The target is a DUF2007 domain-containing protein from Streptosporangiales.

Target sequence: MDAIMMLGWLLEHDVNALIRVDAERGGIRPWTFHASGGPQDDRWTVRADAYSAEECLQQVRKALRAHGLDLPEQGS

Starting nanobody, numbered sequentially along the chain: QVQLQESGGGLVQAGGSLRLSCAASGSSISRIPVGWYRQAPGKQREFVAISGDGFISYAGSVKGRFTISRDNAKNTVYLQMNSLEPEDTAVYYCNVDTPKGEYWGQGTQVTVSA

Nothing was tested at the bench, so all structures and effects on binding below are computed predictions.

## Variant 1: R31E+G54S

With R31E+G54S, the nanobody scored level with the starting design, which was retained. Binder position 31, in CDR1, made no stable contact either way. In CDR2, G54 paired backbone to backbone with target D49; serine preserved this and added hydrogen bonds to the D49 backbone and target Q59. Those gains may have been offset as binder F47 lost target A66 and binder D53 lost its bond to Q59.

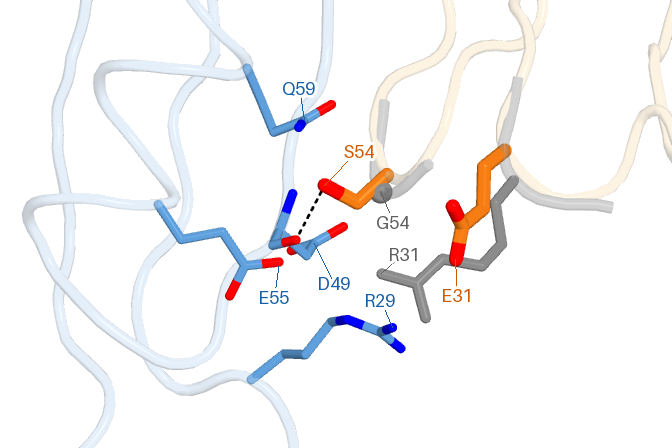
G54S and R31E, with old side chains gray, new ones orange, and target R29, D49, E55 and Q59 blue. Only one of the repeated predictions is pictured each time, with dashes for its possible hydrogen bonds; the text goes by what most predictions agree on, which may be fewer bonds.

## Variant 2: G54H+F55R

G54H+F55R made a far poorer predicted binder. Binder F55, in CDR2, had rested against target A48 on a strand and Q59, K62 and A63 on a helix. The variant could not be placed reliably. Arginine plausibly suits those methyl groups and aliphatic stems badly, although histidine may also have crowded position 54.

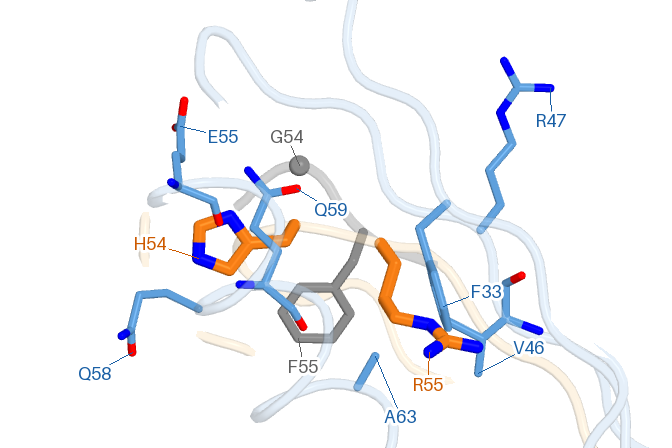
G54H and F55R laid onto the earlier pose, near target V46, R47, Q59 and A63.

## Variant 3: S57L+A59V

The calculation strongly disfavored the CDR2 swaps S57L+A59V and found no convincing binding mode. Binder S57 had lain against target V46, hydrogen bonding to the target's T45 backbone and H67, while binder A59 only grazed target W44. Leucine is larger than serine and lacks its hydroxyl, so it may have disrupted a snug polar site.

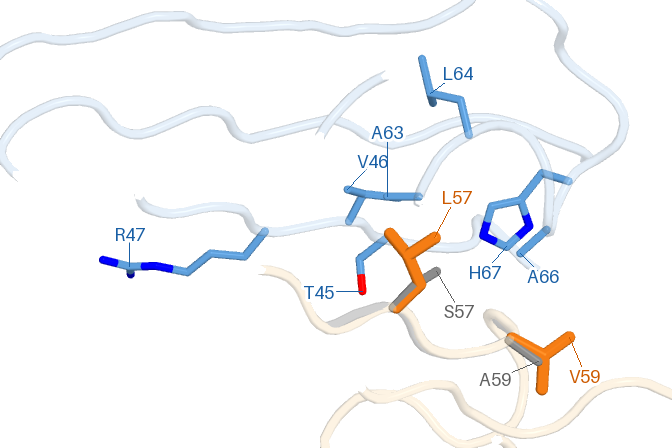
S57L and A59V superimposed on the earlier pose, near target T45, V46 and H67.

## Variant 4: G54S+F55M

G54S+F55M scored below the starting design, and its position on the target was uncertain. Serine 54 had been accommodated in variant 1, which casts suspicion on methionine. Though hydrophobic, its flexible chain may not replace a flat ring against target A48 and A63.

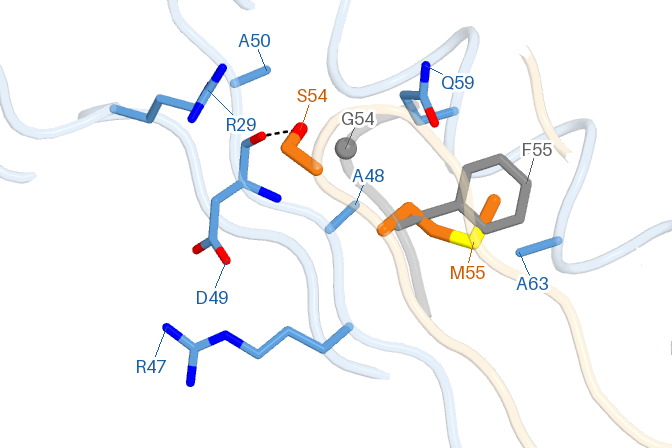
G54S and F55M beside target A48, D49, Q59 and A63.

## Variant 5: G54Y+F55L

G54Y+F55L was expected to reduce affinity. No dependable complex emerged, so the new contacts were unknown. Leucine offered less surface than binder F55, and tyrosine added bulk where the binder's backbone met target D49; either could have been responsible.

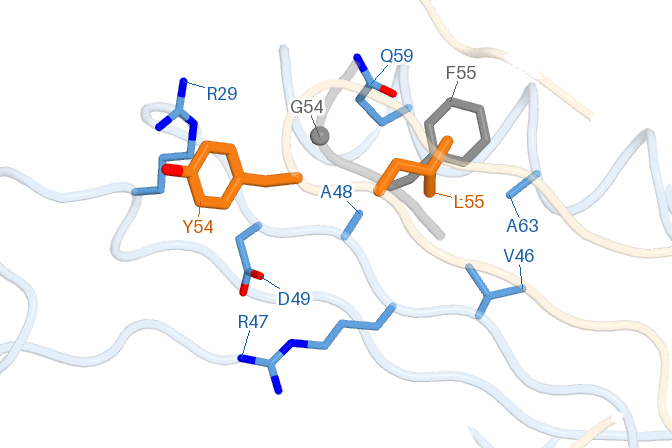
G54Y and F55L with target A48, D49, Q59 and A63.

## Variant 6: D53T+F55H+Y58T

The CDR2 swaps D53T+F55H+Y58T scored far below the starting design, without a credible placement. Threonine could not reproduce the salt bridge from binder D53 to target R29, and histidine made the ring at 55 smaller and more polar. Binder Y58 had paired with target T45 through its backbone, making that swap harder to interpret.

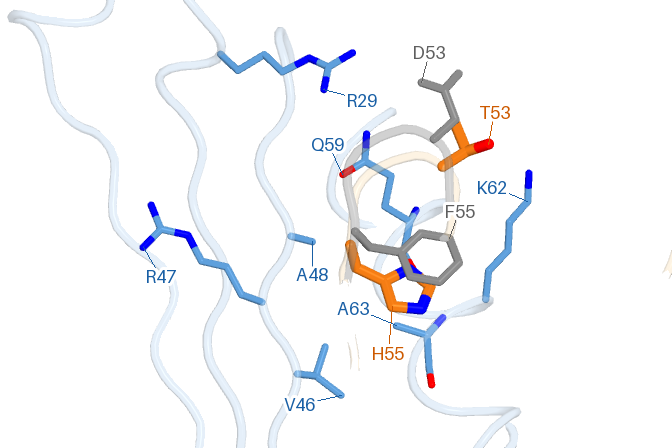
D53T and F55H laid onto the earlier pose, near target R29, A48, K62 and A63.

## Variant 7: S57R+A59T

A large drop in affinity was predicted for S57R+A59T, whose orientation was unresolved. A long, charged arginine probably could not fit where binder S57 had sat between target T45, V46 and H67. Any contribution from threonine 59 could not be separated.

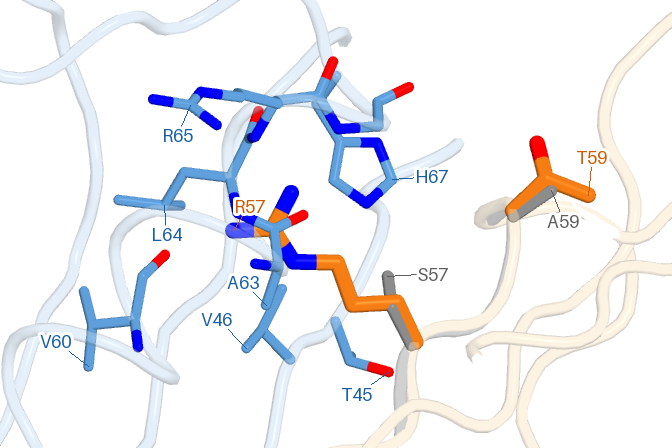
S57R and A59T overlaid on the earlier pose, near target T45, V46 and H67.

## Variant 8: A59L+P99G

A59L+P99G was a better predicted binder and became the best design so far. Where binder A59 had merely brushed target W44, leucine packed against the target loop at D42. Neighboring framework residues G60 and S61 also gained hydrogen bonds to D42, suggesting a better seated end of CDR2. Binder position 99, in CDR3, made no lasting contact before or after, but an indirect effect remained possible.

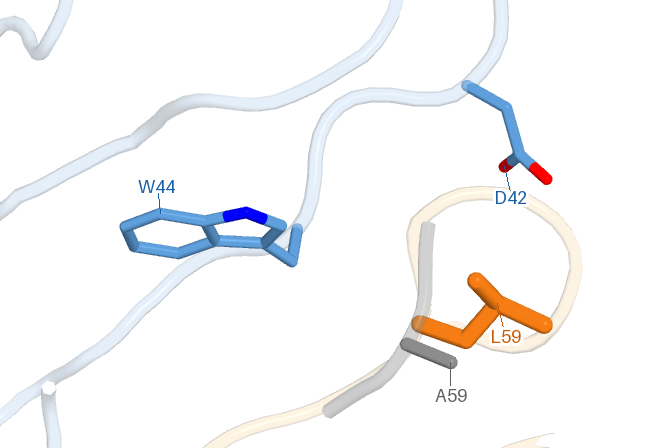
A59L beside target D42 and W44.

## Variant 9: G54S+I56T

Adding G54S+I56T to variant 8 was heavily disfavored by the calculation, which left the binding mode uncertain. Binder G54 and I56 had paired with target D49 and R47 through backbone atoms that serine and threonine also possess. The earlier contacts did not explain so large a loss.

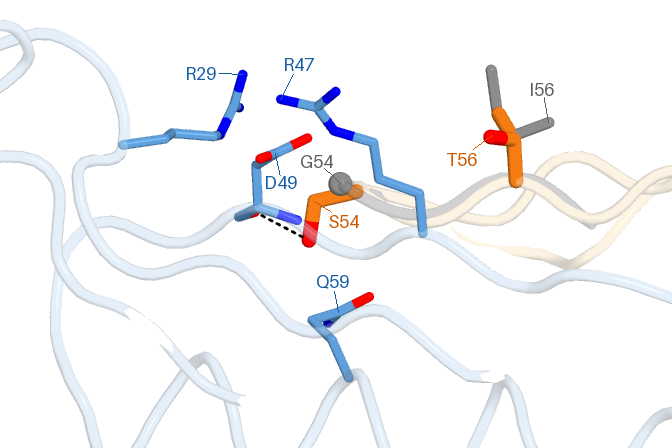
G54S and I56T with target R29, R47, D49 and Q59.

## Variant 10: R31E+I56T

R31E+I56T left predicted affinity essentially unchanged, so variant 8 remained the best design so far. Threonine, beta-branched like isoleucine and well suited to a strand, kept the backbone bond to target R47. Binder E31 formed no persistent contact, and binder F55 slipped away from target Q59.

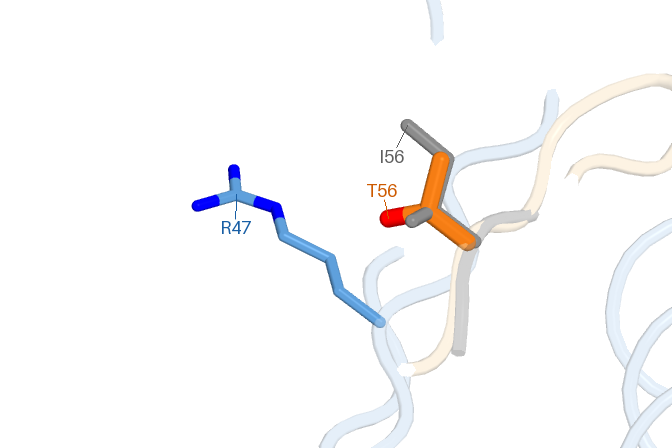
I56T next to target R47.

## Variant 11: R31E+G54S+I56T

Together, R31E+G54S+I56T scored above variant 8, and all three were carried forward. Binder T56 kept its pairing with target R47. Binder S54 held the pairing with target D49 and added hydrogen bonds to that backbone and to target Q59. Binder E31 now reached target K62, through its backbone rather than a salt bridge.

Variant 9 had lacked only R31E, and variant 10 only G54S. Each of those swaps therefore helped the prediction when the other two were present, although no tested pair had improved it.

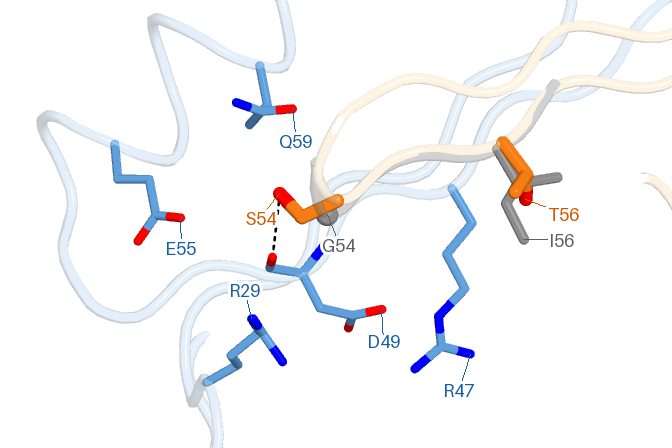
G54S and I56T alongside target R47, D49, E55 and Q59.

## Variant 12: T56I+S57A+L59A

T56I+S57A+L59A was expected to weaken binding sharply relative to variant 11, and no trustworthy complex was obtained. The swaps at 56 and 59 restored starting residues, giving up leucine's packing on target D42. Alanine 57 removed the hydroxyl that had bonded to target T45 and H67, hinting that small size alone was insufficient there.

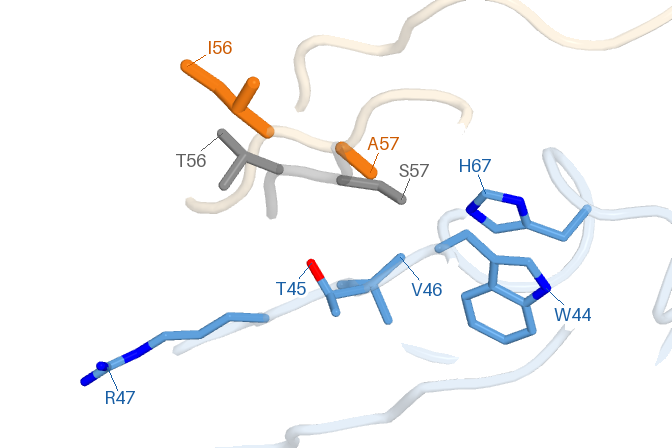
T56I and S57A near target T45, V46, R47 and H67.

## Variant 13: I50M+F55W

The calculation favored I50M+F55W, making it the best design so far. In CDR2, methionine 50 lay against target A66, as isoleucine had. Tryptophan 55 retained phenylalanine's contacts with target A48, K62 and A63 and regained Q59. Its broader ring probably covered this patch more fully, though methionine may have shared in the gain.

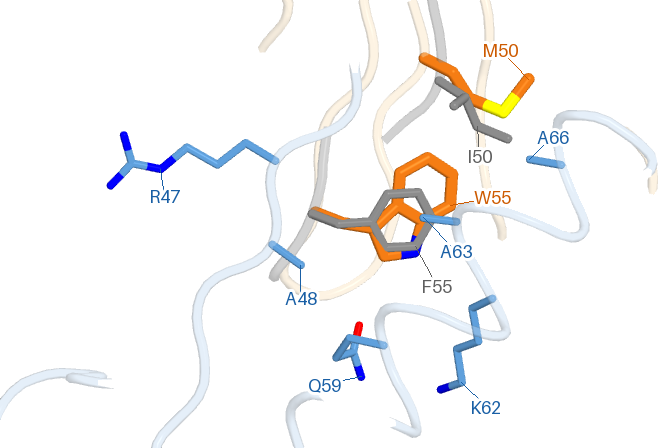
I50M and F55W with target A48, Q59, K62, A63 and A66.

## Variant 14: S57G+L59T

S57G+L59T fell far below variant 13 and could not be positioned with confidence. Glycine left no side chain to engage target T45, V46 and H67, and may have loosened the binder's strand. Threonine also shortened the side chain that had reached target D42.

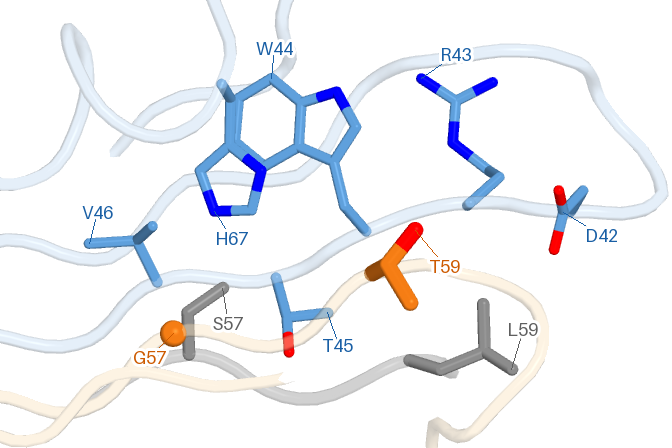
S57G and L59T near target D42, T45, V46 and H67.

## Variant 15: S54Q+S57D

Predicted binding was much poorer with S54Q+S57D, and the arrangement of the complex was doubtful. Both binder serines had made short-range hydrogen bonds, S54 to target D49 and Q59, and S57 to target T45 and H67. Glutamine may have been too long, while aspartate would be costly to bury and could not normally donate a side-chain hydrogen bond.

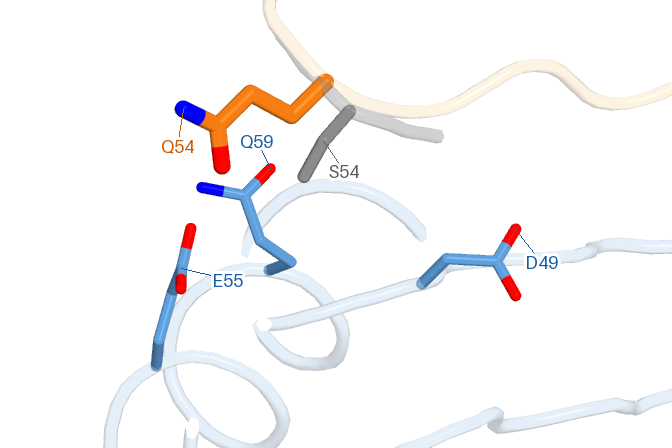
S54Q laid onto the earlier pose, beside target D49, E55 and Q59.

## Variant 16: P33V+G101T

P33V+G101T was expected to enhance affinity and replaced variant 13 as the best design so far. Neither binder position, 33 in CDR1 or 101 in CDR3, touched the target consistently before or after. Binder M50, however, gained packing against target H67. Replacing proline and glycine can alter backbone shape, so an indirect adjustment was plausible, but the contacts did not establish a cause.

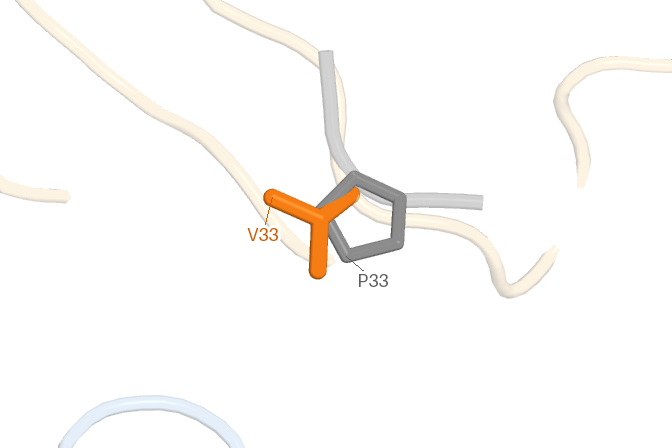
P33V, with no target residue close enough to be drawn.

## Variant 17: W55F+K100D

W55F+K100D was a poorer predicted binder than variant 16. Binder W55 had by now extended to target A66, and phenylalanine lost that contact while keeping the rest. Binder S54 traded its hydrogen bond to target Q59 for one to E55, and binder Y58 lost a bond to target T45. Position 100, in CDR3, had no steady partner with either charge, so the smaller ring seemed the likelier cause.

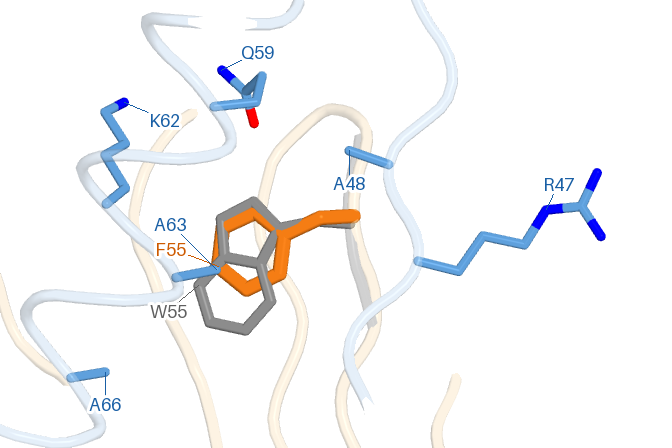
W55F against target A48, Q59, K62, A63 and A66.

## Variant 18: W55M+S57D

W55M+S57D scored well below variant 16, a large loss with no reliable binding mode. It removed both the ring spanning target A48 and the helix, and the hydroxyl bonded to target T45 and H67. Each replacement had appeared in an earlier disfavored variant, and either could have mattered here.

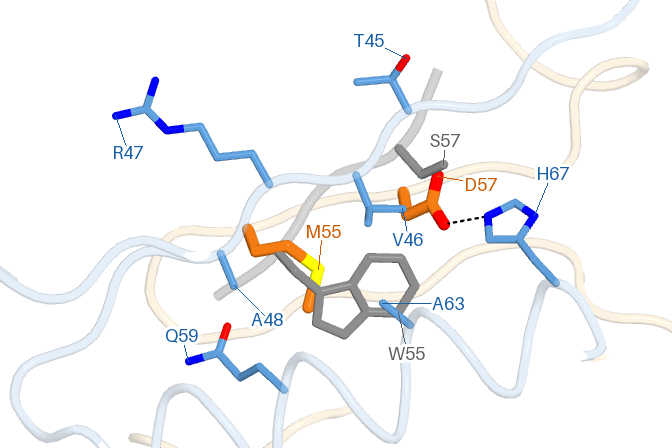
W55M and S57D near target T45, A48, A63 and H67.

## Variant 19: S57R+Y58R

S57R+Y58R was strongly disfavored, and its placement remained unsettled. Arginine again seemed too bulky for the site of binder S57. Binder Y58 had held target T45 through its backbone, which arginine could in principle also do, so its role was unclear.

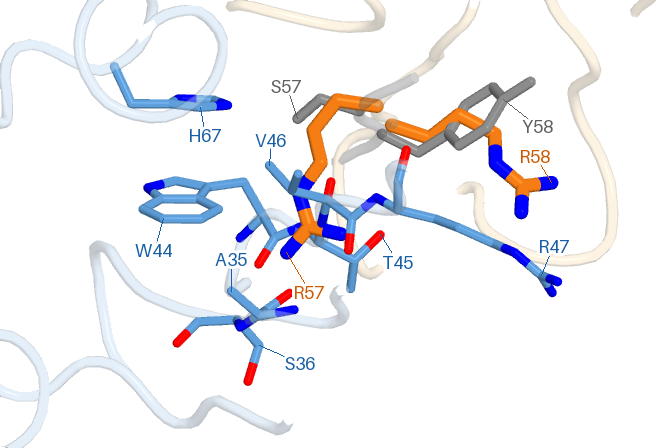
S57R and Y58R overlaid on the earlier pose, near target W44, T45, V46 and H67.

## What the predictions favor

Variant 16 was the best overall, a far better predicted binder than the start, with a confidently modelled interface. It carried R31E+P33V+I50M+G54S+F55W+I56T+A59L+P99G+G101T.

Final sequence: QVQLQESGGGLVQAGGSLRLSCAASGSSISEIVVGWYRQAPGKQREFVAMSGDSWTSYLGSVKGRFTISRDNAKNTVYLQMNSLEPEDTAVYYCNVDTGKTEYWGQGTQVTVSA

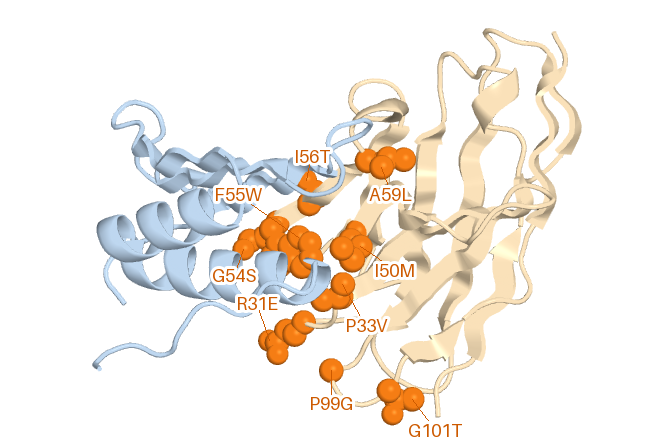
The final complex, with the target pale blue, the binder pale orange and side chains that differ from the start as orange spheres.

The predictions favored a CDR2 running along the target's strand, with binder positions 54, 56 and 58 pairing through their backbones with target D49, R47 and T45. Serine at 54 added a hydrogen bond to target Q59, and strand-friendly threonine suited 56, but their value depended on accompanying swaps, notably R31E.

Binder position 55 called for a large aromatic, preferably tryptophan, across target A48, Q59, K62, A63 and A66. Position 57 called for serine, small enough to sit against target V46 while bonding to T45 and H67. Hydrophobic F47 and M50 on the binder covered target W44, A66 and H67, while binder L59, G60 and S61 held the target loop at D42.

The calculations argued against replacing S57, putting a nonaromatic or small polar ring residue at 55, or adding bulk at 54. Every such variant scored lower, although each carried other swaps too, so these preferences remain inferences about predicted binding.